The target, a bacterial TIR domain-containing protein: MNNTHRTKKICISFDFHNDSRYRYLLTALKENESSLIDFEDLTPGEINSSDVGRVKASLSQKIGDSTHLLVIVGEHANELHSDYLLIGDRNWQWWEINKAKSLGKKLIAVKINSTNLSPDPLLNSGTSWAMSFTVDKILKGINE

The starting minibinder, 63 residues long: DDERRERFEREQKEMPKLFGKFKEKLIAKHGPETFRSFDFSQNPEFRAMLDKTIDQLEEYLAQ

Modelled complex:
Amino acid sequence: MNNTHRTKKICISFDFHNDSRYRYLLTALKENESSLIDFEDLTPGEINSSDVGRVKASLSQKIGDSTHLLVIVGEHANELHSDYLLIGDRNWQWWEINKAKSLGKKLIAVKINSTNLSPDPLLNSGTSWAMSFTVDKILKGINE
Amino acid sequence: DDERRERFEREQKEMPKLFGKFKEKLIAKHGPETFRSFDFSQNPEFRAMLDKTIDQLEEYLAQ
């Protein structure tokens, strides 16, 4: 069997409060489809710190250790975060996308609804688009 | 931040079991080929099945 083992470590960027159901569904996809895909959550609200610098350091390490950033584009992907000035971006998803771009990571965007407005940093950035949350489209995006 | 770490570890152990069962139920009801092509966000029945599974996980983690 010709098996080129290249593990894709995919960080998942999502709105924790509104879109975490789709993060859980990705677990079911992993269990079924490939041992070569390893998902890692980006959950800035899970870091017990009001220190934005510590949150950024943790996220930077996770993204830096990854090969891909998969961005779940829900209805709240462009919502202005109350700490946007400290973050230095519109919200954490925007920050995570820009960090992944600066580190040369492959972008995958999964639109929960095809009409959802995409974060601007995903545009013209070599992003692979899944225009719906389906197994086939997500896997195609991961493998592009 | 031991409480948060313990919750995360419990989640990592239980989540694959519950969502594996969710996947099995979906496949049993609709067949394996439909699992790969379904848009989970646009089908209310699947959304309800998914939300129920999430509720079970959250109930487990709240213990």

The site centred on a target helix bearing R21, Y22, Y24, L25 and A28, together with the stretch from F133 to D136. The binder laid mostly nonpolar side chains against the helix, while its R36 and F40 formed backbone hydrogen bonds with that stretch. Nothing was measured in a laboratory: all structures and effects were computed. Each design was compared with the parent sequence, the best one up to that point.

The predicted effect of E11->K + F19->M + F22->Q + F40->I was to reduce binding. The three phenylalanines had covered target Y24, L25, A28 and F133, and the variant could not be placed reliably. Loss of aromatic packing was a plausible cause, though no single mutation could be blamed.

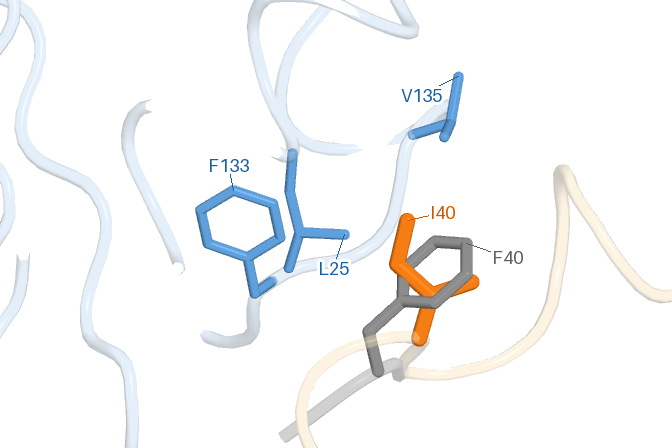
F40->I beside target L25, F133 and V135, with the old side chain gray, the new one orange and target residues blue. The close-ups each come from a single predicted structure, whose polar contacts are dashed; a bond that most other predictions lack is treated as absent in the text.

Bearing F8->E, the binder was predicted to bind with about the same strength. Neither side chain at this first-helix position made a lasting contact with the target, and the parent sequence was kept.

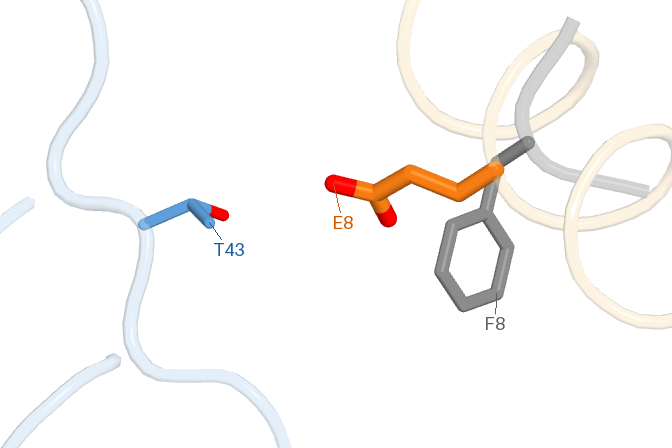
F8->E near target T43.

The modelled grip of D1->G + R4->Y + K23->Y + R36->S was no tighter or looser than before. Binder position 36 lost its salt bridges to target E33 and D136, and position 4 let go of target E46. The new Y23 settled against target L25, A28 and L29, perhaps in compensation. None of these mutations was retained.

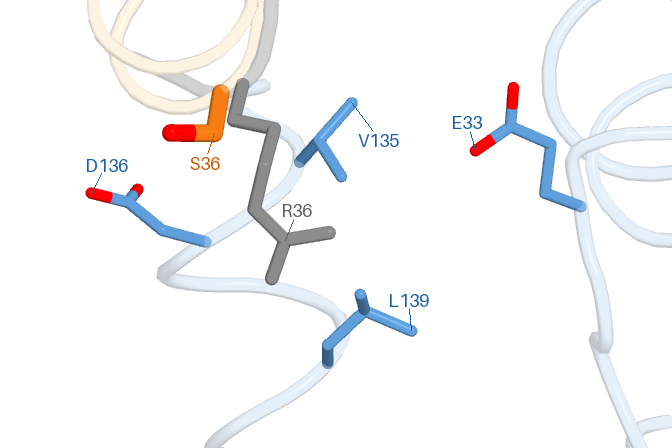
R36->S with target E33, V135 and D136.

With F40->D, computed affinity worsened. The binder's loop phenylalanine had rested on target L25 and F133, and with aspartate there no dependable binding mode emerged. This single mutation suggested that the nonpolar patch was poorly served by a small, charged side chain.

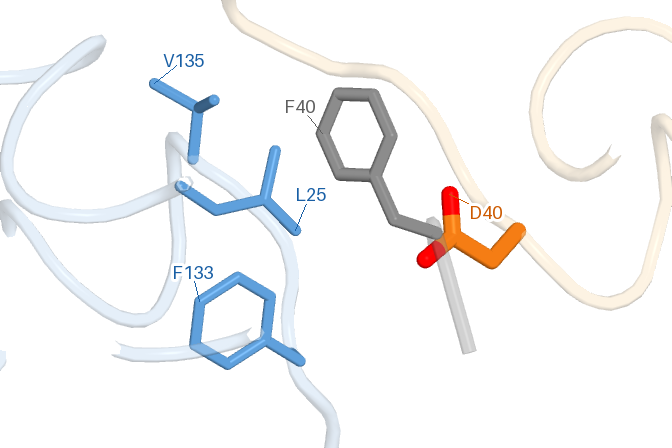
F40->D beside target L25, F133 and V135.

S41->G improved predicted binding. The loop serine had touched target Y22 and hydrogen-bonded to the backbone of target I112, whereas glycine only grazed them. However, binder F19 now reached target L25, and binder Q42 reached target N113. Glycine's backbone freedom may have let the surrounding residues seat better. This design became the parent sequence.

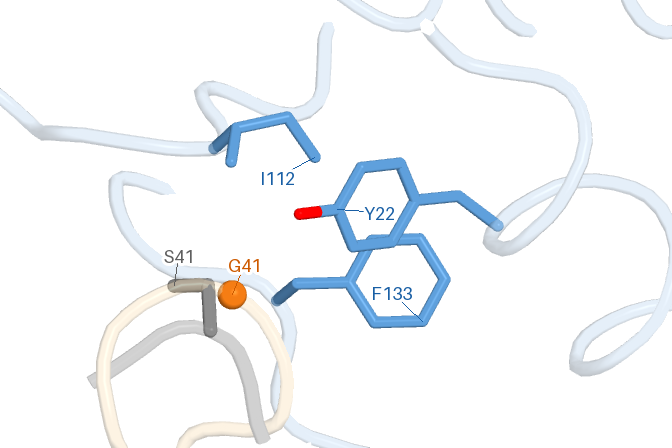
S41->G among target Y22, I112 and F133.

Carrying P16->Q + F35->S + R36->E + L50->A, the binder was expected to bind worse than the parent sequence. Its S35 no longer met target L29, its A50 fell short of target L25, and its E36 brought a negative charge close to target E33. Both thinner packing and repulsion could have contributed.

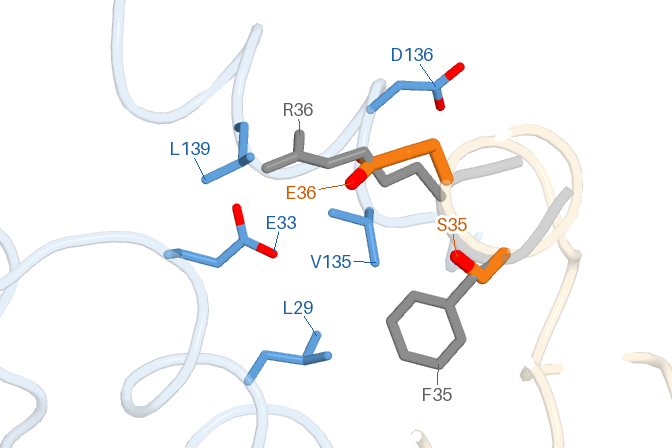
R36->E and F35->S with target L29, E33, V135 and D136.

What G41->M did to modelled binding was reduce it. Methionine lay against target Y22, but binder F19 parted from target L25 and A28, and binder P16 from target E31. A bulky side chain in this loop seemed to buy a local contact at the expense of the fit elsewhere.

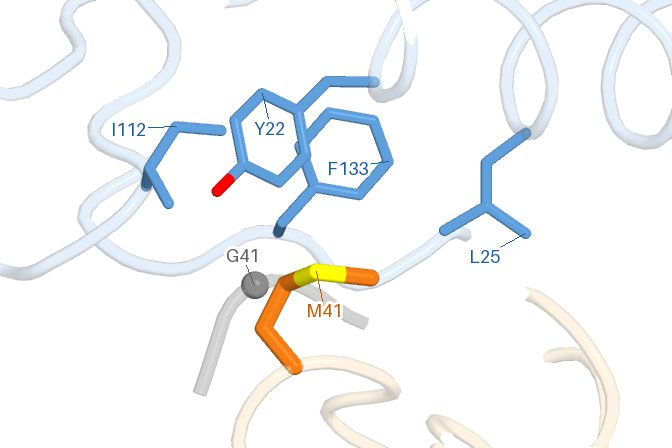
G41->M among target Y22, L25, I112 and F133.

With M15->N + P16->Y + D39->Q + I54->W, the binder was predicted to bind far less strongly. Binder M15 and P16 had met target T27 and E31, while I54, in the fourth helix, had leaned on target R21 and Y24. The new aromatic rings may have crowded the target helix, but the complex was too uncertain to show this.

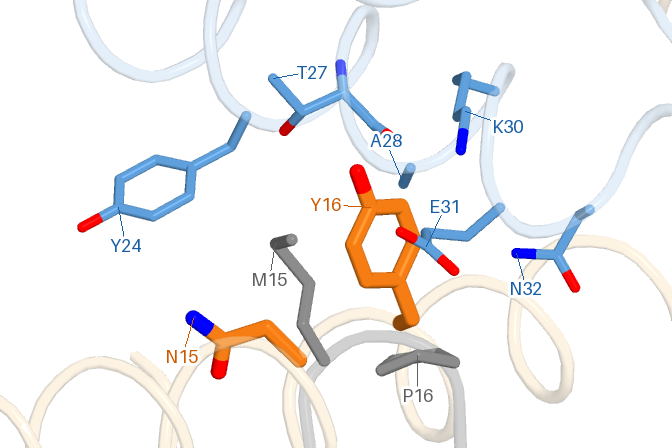
P16->Y and M15->N, laid onto the parent's pose, near target Y24, T27 and E31.

The computed grip of F19->N + F22->W was far looser than before. Binder F19 had spanned target Y24, L25 and A28, with binder F22 at the edge of L25. No convincing arrangement was found for the variant. A polar amide facing that patch, an oversized neighbour, or both might have been responsible.

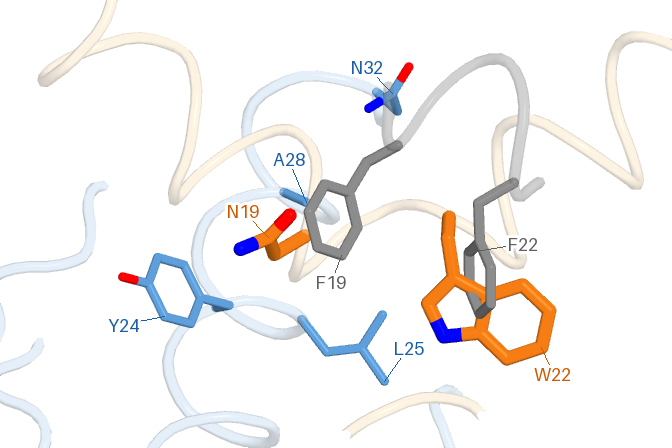
F19->N and F22->W, laid onto the parent's pose, near target Y24, L25 and A28.

After F19->G + F38->A, predicted affinity was maintained, and the parent sequence stood. Glycine gave up most of the packing at position 19, but binder P16 gained target T27, binder F35 gained target L25, and the backbone of A38 hydrogen-bonded to target T134. The F19 ring was thus dispensable in this setting, possibly because its neighbours closed in.

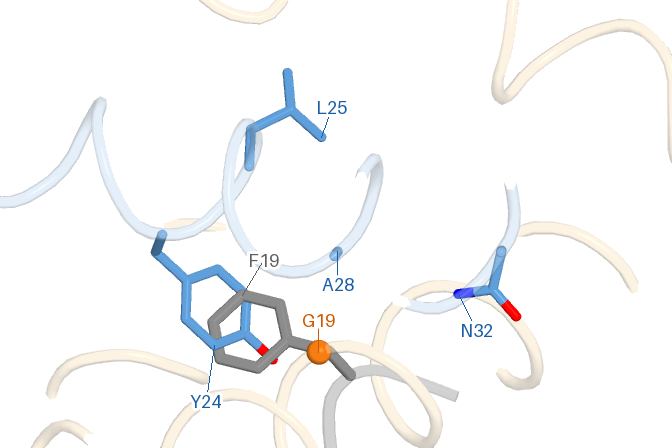
F19->G facing target Y24, L25 and A28.

F19->R + F22->L + I54->A + L57->H greatly weakened computed binding. The original residues had formed a nonpolar face over target R21, Y24, L25 and A28, and the variant had no well-defined position on the target. Adding a charge while trimming that face probably made it harder to bury.

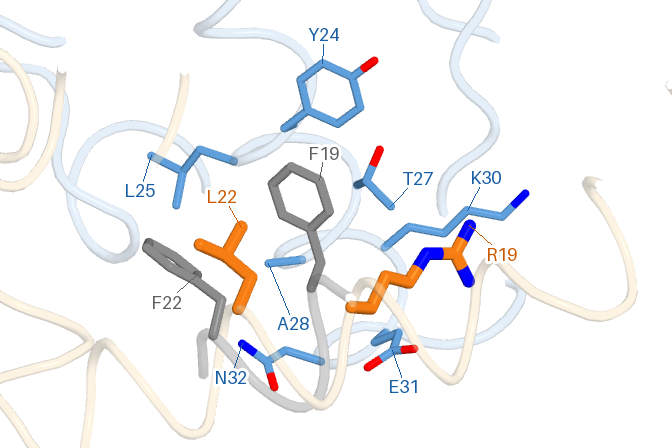
F19->R and F22->L near target Y24, L25 and A28.

Carrying R36->E + F40->A, the binder was modelled as binding worse than the parent sequence. Both positions kept their backbone hydrogen bonds, but A40 lost target L25 and E36 sat near the like charge of target E33. The penalty therefore appeared to come from the side chains, in unknown proportions.

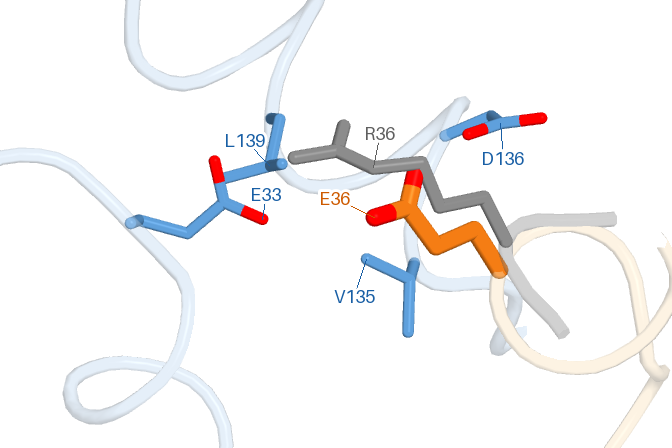
R36->E with target E33, V135 and D136.

The predicted effect of F38->M was to improve binding, and it was carried forward. Either loop residue only skimmed target F133 and T134. Binder K23 gained a hydrogen bond to the backbone of target A28, and binder D39 met target T134, while binder P16 and F19 lost some packing. These contacts did not clearly explain the gain.

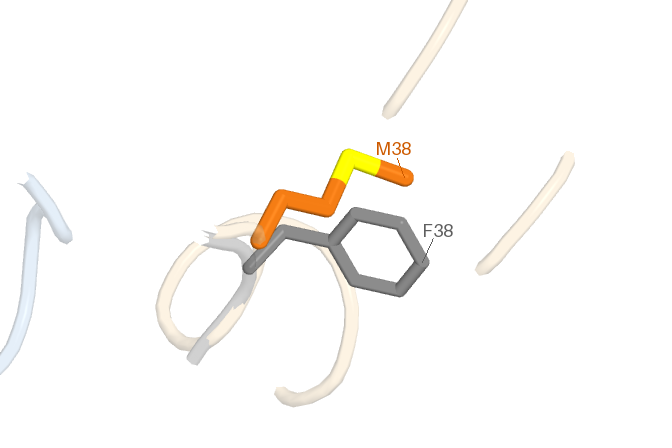
F38->M, with no target residue close enough to be drawn.

Bearing M38->E, the binder was expected to bind far less strongly. Although methionine had made little contact, glutamate left the binder without a reliable placement. Since phenylalanine, alanine and methionine had all been accommodated, the loop may have needed an uncharged residue here to hold its shape.

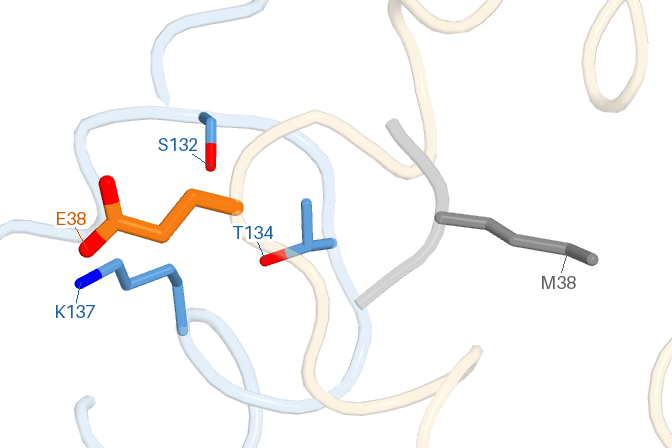
M38->E, laid onto the parent's pose, near target S132, T134 and K137.

The modelled grip of Q12->E + L50->Q was tighter than before. Binder Q12 had made no lasting contact, whereas E12 formed a salt bridge with target R23 and a hydrogen bond with target Y24, despite the nearby negative charge of target D41. In a binder loop, Q50 lay against target R21 and made a backbone hydrogen bond to it, where leucine had only brushed past. Either change could have helped by engaging the polar groups of the target helix, and both entered the parent sequence.

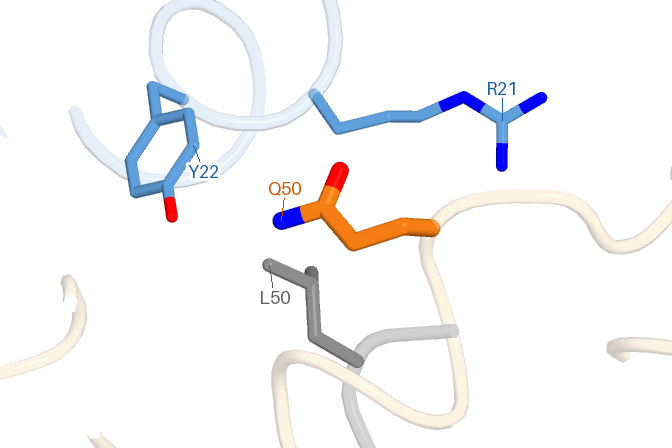
L50->Q beside target R21 and Y22, with the old binder laid onto the new pose.

With K23->R, computed affinity held level. The binder's lysine had bonded to the backbone of target A28 and paired with target E31, while arginine rested on target N32 instead. Those lysine contacts apparently counted for little, and the mutation was not kept.

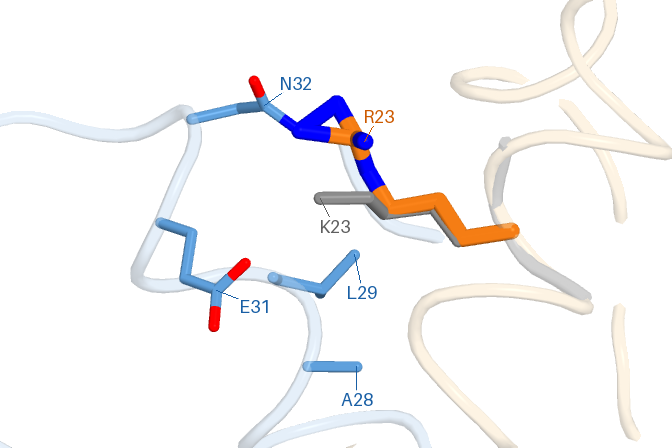
K23->R near target A28, E31 and N32.

R36->L had essentially no effect on predicted binding, leaving the parent sequence unchanged. Leucine, in the second helix, gave up the salt bridges to target E33 and D136 but still covered target V135 and kept the backbone bond to D136. A positive charge therefore seemed unnecessary here.

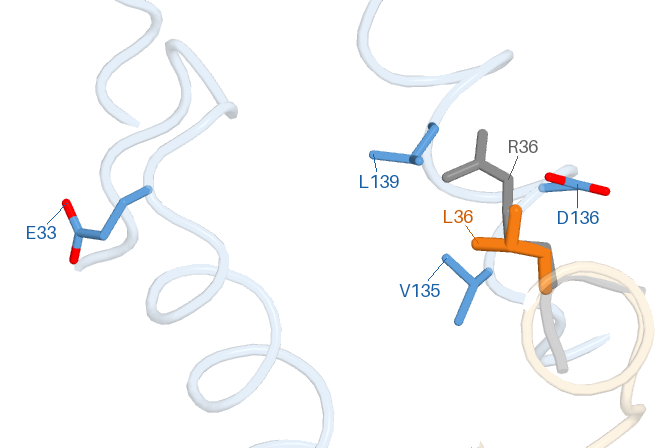
R36->L with target E33, V135 and D136.

Carrying E11->N + K13->R + R36->L + R47->Q, the binder was predicted to bind better than the parent sequence, and all four mutations were kept. In the third helix, Q47 hydrogen-bonded to target R21 and Y22, where the parent's arginine had no stable partner, and binder Q50 gained a hydrogen bond to R21. Binder N11 stayed marginal, R13 stayed clear of the target, and L36 had been neutral alone. A neutral amide should suit target R21 better than another arginine, but that contribution was not isolated.

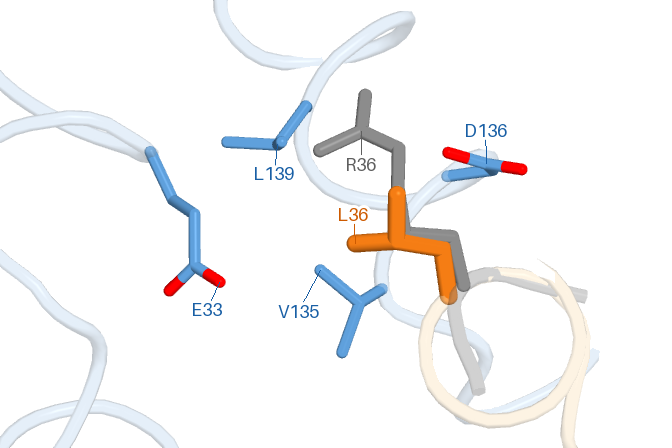
R36->L beside target E33, V135, D136 and L139.

This last design was the best overall, with predicted binding far better than at the start. It combined E11->N + Q12->E + K13->R + R36->L + F38->M + S41->G + R47->Q + L50->Q in a confidently modelled complex.

Its sequence: DDERRERFERNEREMPKLFGKFKEKLIAKHGPETFLSMDFGQNPEFQAMQDKTIDQLEEYLAQ

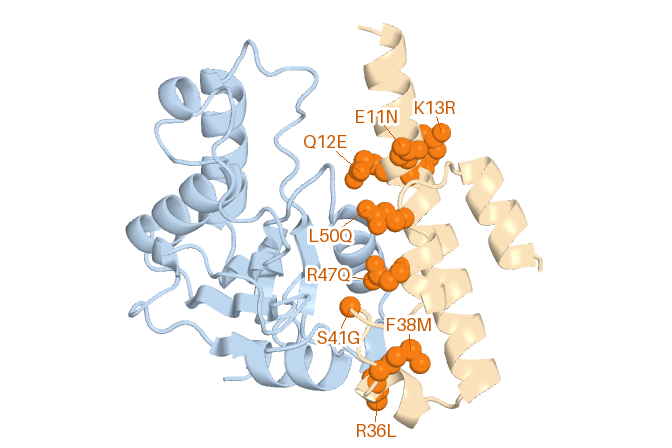
The final complex, with the target pale blue, the binder pale orange and side chains that differ from the start as orange spheres.

The predictions favored a nonpolar centre with polar partners at its edge. Binder M15, P16, F19, F40 and F46 covered target Y24 and L25, while binder F35 and L36 covered target V135. Binder F8, initially idle, ended up against target F16 and T43. Backbone hydrogen bonds from binder positions 36 and 40 secured target F133, V135 and D136. In the binder's loop, the preferred residues were methionine at 38, phenylalanine at 40 and glycine at 41. At the edge, the favored combinations placed glutamate at 12, facing target R23 and Y24, and glutamines at 47 and 50, around target R21.

The predictions disfavored an acidic residue at binder position 38 or 40, and methionine in place of glycine at 41. Designs with glutamate at 36, or a polar or charged residue at 19, also fared worse, although those mutations were only seen alongside others.